A binder for the YopX protein domain-containing protein from Kurthia had to cover a chemically mixed site, where aliphatic and aromatic side chains lay among charged groups and exposed backbone. The problem was to bury the greasy parts without stranding polar atoms that would otherwise be satisfied by water. All structures and binding outcomes here came from computation, with nothing measured.

Target sequence: MFKIEFIEEGISIRKIILKNLKTCTEEICFDHTMLLSFRNFRFMEIGETYCCKLFLSGKVTADGETYRFNRYVSIGTQHFCEIVNFKGDIYYIEDFHMKNHCKFIRFHVERKDLIQVGEIIHPILSE

The starting design, a 70-residue minibinder with two helices: MNKLEDIRYSYEFNERWFLRRLRRRLEEISSSSSSSSSSEALEDLRRMVIRFAIKMIIHFIIALIKILAQ

This is the structural model for those sequences.
């Protein structure tokens, strides 16, 4: 569950600041659903709370932050690895980064993107 | 955030996942033994590519209009 603290409208994207209500982590992420589909994240309002899923773009590196592998999951028609940091924050990365035997991954985060808010899945992942 | 970075981020994310879906569809088609099923699947693939291309062009035009209106 995340509280929406801030929304900054851009040209093609929105910058969203979320607060994870369980871990108190503040997340800076991006919403790029606005121009693509009627099924978008426009319904989000500042001060409201939602079940959000955050995708991490980045690279597996030796000096990356450590995450624990939790499970493989499907979101829409795409497959992801669900990973968890030491605080309990849950994130999603592309499934090819992990193998079945690995319990941990070192990952350098370059960007965070909203891929699901409540029951609405990012259109590019559902099609 | 730079206006060009804004547009690039949106394109990069959507292109990445579209190409993954495209690759999976091509693999499904190449593994099919039925020629009639393959022909229909190729036509569906063509429509998918055209639809995505049109969406990206419209997205670019809207983004340009927003930049020019500033």
């Amino acid at each position: 569950m995340f509280k929406i603290e801030f929304i900054e409208e851009g040209i093609s994207i929105r910058k969203i600041i979320l607060k994870n209500l369980k871990t108190c982590t503040e997340e800076i992420c991006f919403d790029h659903t606005m121009l693509l589909s009627f099924r978008n994240f426009r319904f989000m309002e500042i001060g409201e709370t939602y079940c959000c899923k955050l995708f991490l773009s980045g690279k597996v590196t030796a000096d990356g932050e450590t995450y624990r592998f939790n499970r493989y999951v499907s979101i829409g028609t795409q497959h992801f690895c669900e990973i968890v940091n030491f605080k309990g924050d849950i994130y999603y990365i592309e499934d090819f980064h992990m193998k079945n035997h690995c319990k941990f991954i070192r990952f350098h985060v370059e960007r965070k993107d909203l891929i699901q808010v409540g029951e609405i899945i990012h259109p590019i992942l559902s099609e | 955030m730079n206006k060009l970075e804004d547009i690039r981020y949106s394109y990069e994310f959507n292109e990445r996942w579209f190409l993954r879906r495209l690759r999976r569809r091509l693999e499904e088609i190449s593994s099919s033994s039925s020629s009639s099923s393959s022909s229909e699947a190729l036509e569906d693939l063509r429509r998918m590519v055209i639809r995505f291309a049109i969406k990206m062009i419209i997205h670019f035009i809207i983004a340009l209009i927003k930049i020019l209106a500033q």

Each variant was built on the running best and compared with it. The replacements always refer to the binder.

Y9F, in the first helix, was predicted to be neutral. Tyr9 had rested against the target's Arg111, and phenylalanine kept that contact while also reaching the target's Ile13, Phe30 and His32. The binder's Phe13 meanwhile lost touch with the target's Phe55 and Ile124, which may have offset the gain. The starting design remained the running best.

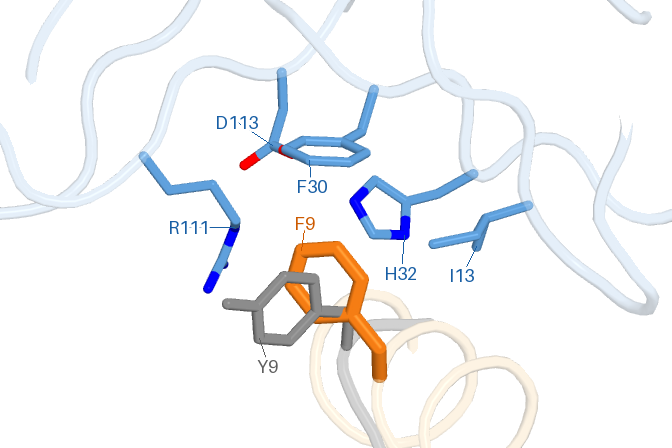
Y9F near the target's Ile13, Phe30, His32 and Arg111, with the old side chain gray, the new one orange and target residues blue. Throughout, dashed lines are the polar contacts of just the one model drawn; a bond that most other predictions lack is treated as absent in the text.

With R16Q, also in the first helix, predicted affinity held steady. Arg16 had formed a salt bridge with the target's Glu94, which the uncharged glutamine only grazed. That ion pair appeared dispensable, perhaps because the binder's Arg20 also paired with Glu94. The replacement was not kept.

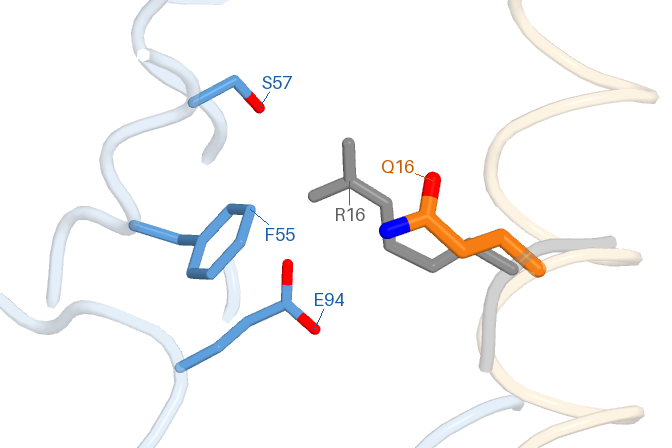
R16Q with the target's Phe55, Ser57 and Glu94.

H59F, in the second helix, was predicted to stabilize the complex. His59 had hydrogen-bonded to the target's Ser12 and lain against Ser12 and Leu35. Phenylalanine gave up the bond but extended the packing to the target's Leu36. A nonpolar ring probably suited these neighboring leucines better than a polar imidazole, and this variant became the running best.

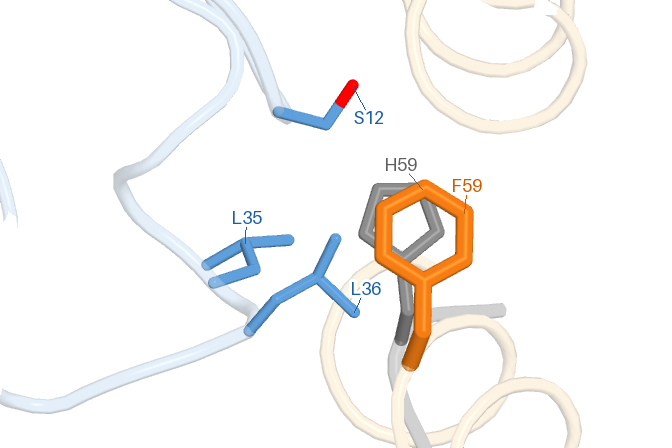
H59F beside the target's Ser12, Leu35 and Leu36.

Combining Y9L, F13V and I62V had a negative predicted effect. Leu9 still met the target's Arg111 and added Ile13 and His32, while Val62, in the second helix, stayed on the target's Leu35. The conspicuous loss was in the first helix, where Phe13 had spanned the target's His32, Phe55, Asp113, His122 and Ile124, and valine reached only His32. An underfilled pocket was a plausible cause, though not an isolated one, and all three were dropped.

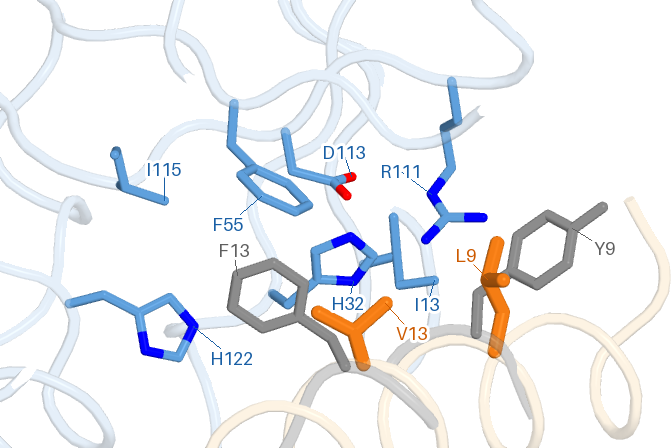
F13V and Y9L among the target's Ile13, His32, Phe55, Arg111, Asp113 and His122.

K55R, in the second helix, was expected to leave affinity about the same. Arginine preserved the lysine's salt bridge to the target's Glu127 but not its contact with the target's Leu36. Either cation apparently served, and Lys55 stayed.

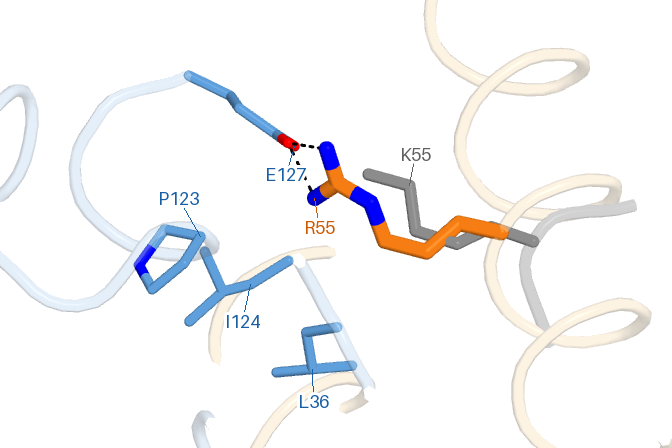
K55R with the target's Leu36, Ile124 and Glu127.

The pair Y9R and W17H was predicted to be neutral. Arg9 brought a like charge close to the target's Arg111, where tyrosine had packed. In the middle of the first helix, His17 retained the tryptophan's contacts with the target's Phe55, Phe80, Ile124 and Leu125, lost Glu94, and made a backbone hydrogen bond with Gln78. This hydrophobic patch seemed not to require so large a ring, but neither replacement was carried forward.

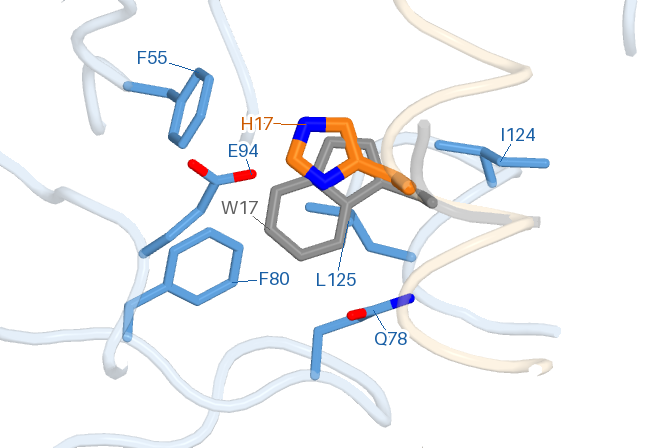
W17H against the target's Phe55, Gln78, Phe80, Ile124 and Leu125.

For M48Y, the predicted effect was negligible. Met48, in the second helix, had made no lasting contact with the target, whereas tyrosine leaned on the target's Glu127. Covering a flexible, charged residue probably offered little, and the running best was unchanged.

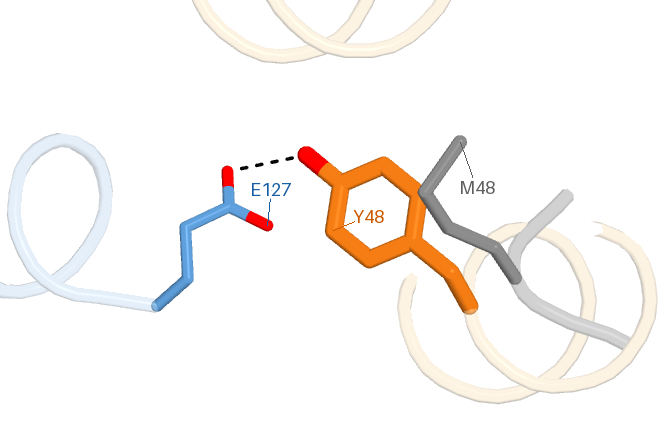
M48Y next to the target's Glu127.

D6W, S10T and I62Y together were predicted to destabilize the complex severely. Asp6, early in the first helix, had hydrogen-bonded to the target's backbone from Ile11 to Ile13 and to the Ser12 side chain. Tryptophan lost these bonds and lay against the target's Ile13, Phe30 and Arg111 instead. Thr10 met the target's His32, which serine had only brushed, and Tyr62 remained on Leu35. Depriving the target's loop of a polar partner may have been costly, although the other replacements could have contributed. The set was discarded.

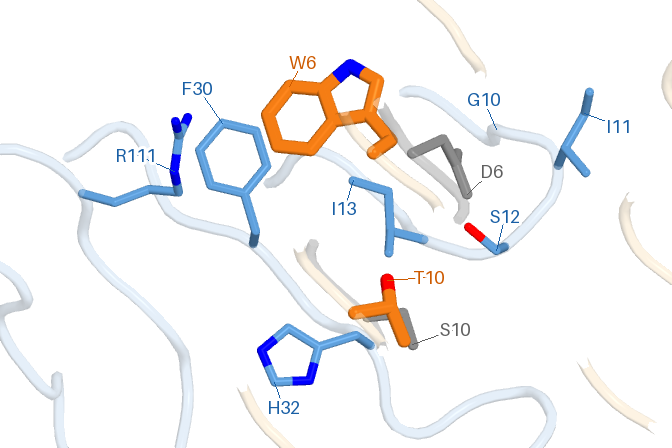
D6W and S10T near the target's Ile11, Ser12, Ile13, Phe30, His32 and Arg111.

Predicted affinity rose with D6Q and N14F. Gln6 kept part of the aspartate's network, hydrogen-bonding with the target's Ile11 and Ser12, and packed against Gly10 and Ile13. Farther along the first helix, Asn14 had touched the target's Leu36 and Ile124, while phenylalanine settled against its His32 and His122. Keeping the loop bonded while adding aromatic surface was a reasonable explanation, though the credit could not be divided. Both entered the running best.

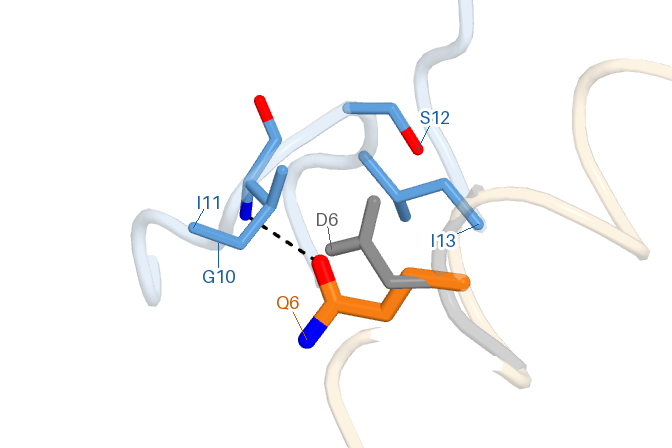
D6Q at the target's Gly10, Ile11, Ser12 and Ile13.

A variant with S10D, I58S and I67H was expected to reduce affinity sharply. Asp10 retained the serine's hydrogen bonds to the target's Ser12 and His32, but put a charge against Ile13. In the second helix, His67 lost the isoleucine's contact with the target's Ile11, and neither residue at position 58 engaged the target steadily. Burying a charge, losing hydrophobic cover or weakening the binder's own fold could each have mattered. None of the three was kept.

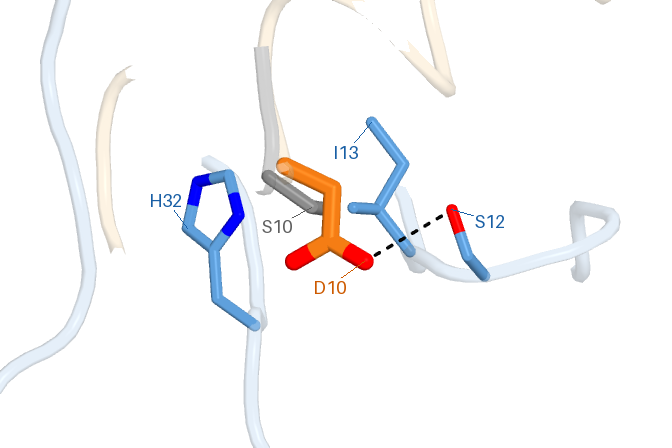
S10D beside the target's Ser12, Ile13 and His32.

A63K, in the second helix, was predicted to be strongly deleterious. Ala63 had only skimmed the target's Ile11 and Leu35. Lysine pressed against the target's Ile11 and Ser12 and hydrogen-bonded to the Ile11 backbone, while the binder's Lys66 lost its own bond to that backbone. Despite the added contacts, a long, charged side chain probably fitted poorly in this space, so alanine was retained.

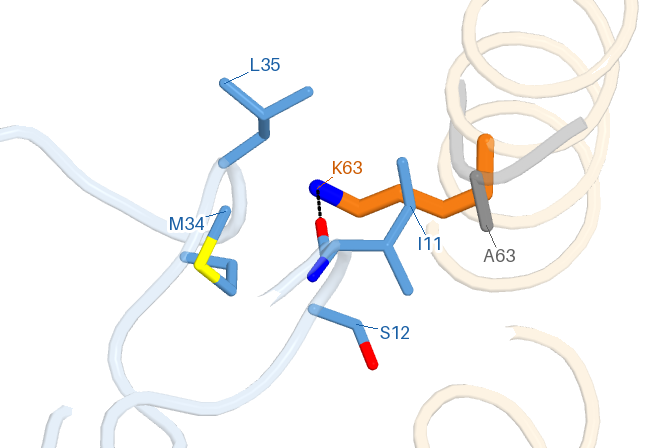
A63K among the target's Ile11, Ser12, Met34 and Leu35.

With F13M, F14D and R16V, predicted affinity fell steeply. Met13 held the target's His32 and Asp113 but lost the phenylalanine's contacts with His122 and Ile124. Asp14 traded ring packing on the target's histidines for a hydrogen bond to His32 and a contact with Ile124. Val16 gave up the salt bridge to the target's Glu94 and the packing on Phe55. Since R16Q had been tolerated earlier, losing the adjacent rings was the likelier cause. The running best stood.

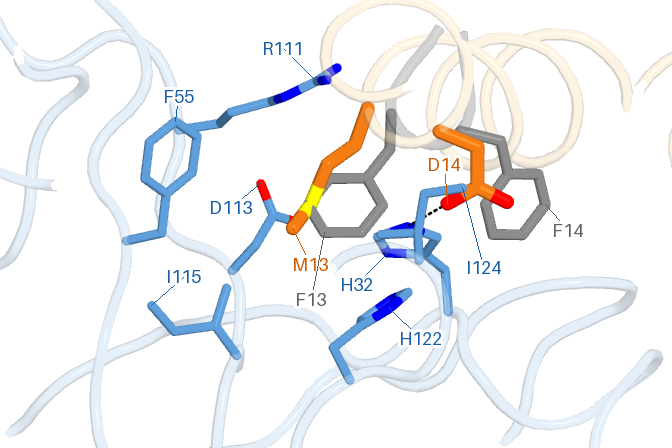
F13M and F14D with the target's His32, Phe55, Asp113, His122 and Ile124.

The predicted effect of R21E, K55I and I58V was strongly negative. Arg21 in the first helix and Lys55 in the second had both formed salt bridges with the target's Glu127. Glu21 hydrogen-bonded to the target's Gln78 but set a like charge against Glu127, and Ile55 and Val58 made only glancing contact around the target's Leu36. The binder's Arg51 picked up a bridge to Glu127, apparently without making up for the disrupted charge pairing. These replacements were dropped.

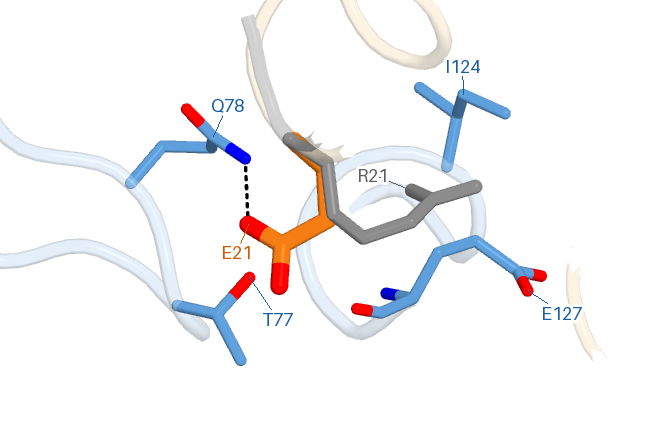
R21E near the target's Thr77, Gln78 and Glu127.

M1L, Q6Y and A63L were jointly predicted to destabilize the complex by a wide margin. At the binder's N-terminus, Leu1 touched the target's Phe30 just as methionine had. Tyr6 lost the glutamine's hydrogen bonds to the target's loop and kept only Ile13, while Leu63 pushed against the target's Ile11, Ser12 and Leu35. Both a bulky ring at position 6 and a larger residue at 63 echoed earlier setbacks, so either could have been responsible. The variant was set aside.

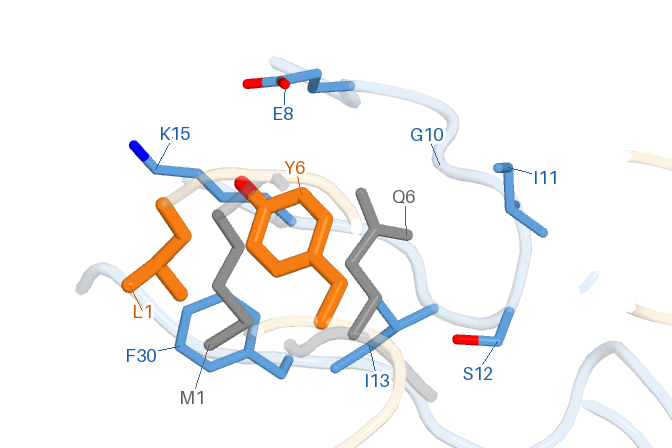
Q6Y and M1L near the target's Gly10, Ile11, Ser12, Ile13 and Phe30.

R16K, W17M and M48Y in combination were expected to enhance affinity. Lys16 preserved the arginine's packing on the target's Phe55 and its salt bridge to Glu94. Met17 covered the same target residues as tryptophan had (Phe55, Gln78, Phe80, Ile124 and Leu125) and added a backbone hydrogen bond with Gln78. Tyr48 again rested on the target's Glu127. The flexible methionine may have let the helix seat better, as the binder's Phe13 regained the target's Phe55 and its Glu12 paired with Arg111. M48Y alone had been neutral in an earlier background, but no single replacement could be credited. All three joined the running best.

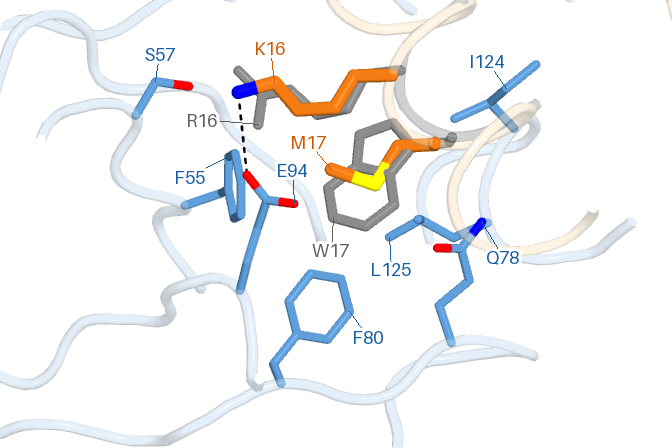
W17M and R16K with the target's Phe55, Gln78, Phe80, Glu94, Ile124 and Leu125.

A63G caused a large fall in predicted affinity. Glycine, like alanine, scarcely touched the target's Ile11 and Leu35, so the local contacts did not explain the result. Its poor helix propensity may have loosened the binder's second helix, and Ala63 was kept.

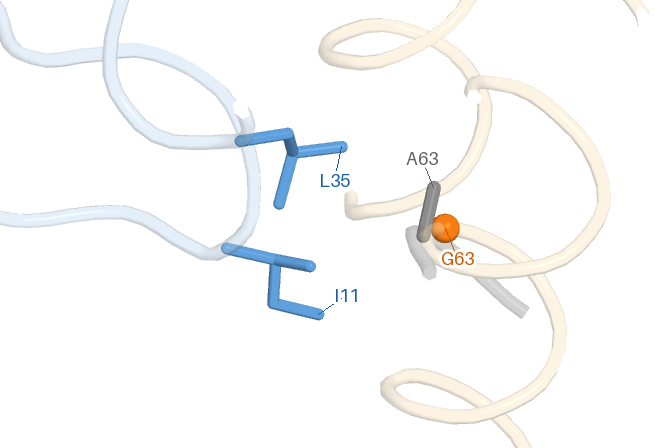
A63G beside the target's Ile11 and Leu35.

The overall best design carried D6Q, N14F, R16K, W17M, M48Y and H59F. It was predicted to be far more stabilizing to the complex than the starting design, and its interface was modelled with confidence.

Final sequence: MNKLEQIRYSYEFFEKMFLRRLRRRLEEISSSSSSSSSSEALEDLRRYVIRFAIKMIIFFIIALIKILAQ

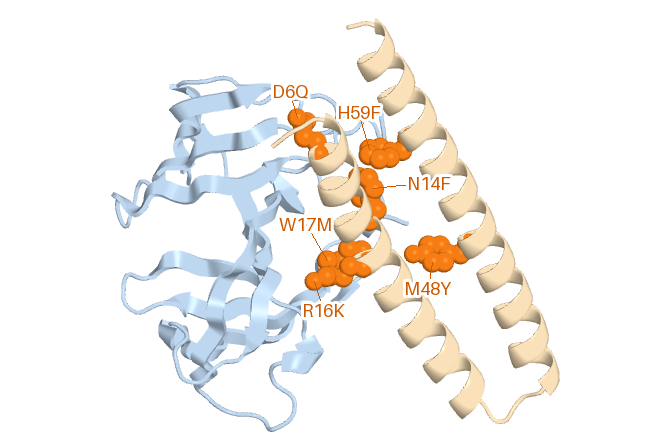
The whole final complex, with the target pale blue, the binder pale orange and side chains that differ from the start as orange spheres.

For this target, the predictions favored a hydrophobic center: phenylalanines at binder positions 13 and 14 against the target's His32, His122 and Ile124, and phenylalanine at 59 over its Leu35 and Leu36. The target's patch of Phe55, Phe80 and Leu125 accepted several side chains from position 17, with methionine in the best combination. The target's loop around Ile11 and Ser12 was best served by a hydrogen-bonding residue such as glutamine at binder position 6, with alanine at 63. Positive charges at 21 and 55 suited the target's Glu127, while positions 9, 16 and 48 appeared more forgiving.

The predictions argued most directly against lysine or glycine at binder position 63. Less certainly, because the replacements came in groups, they disfavored bulky aromatics at 6, acids at 10, 14 or 21, and loss of the ring at 13.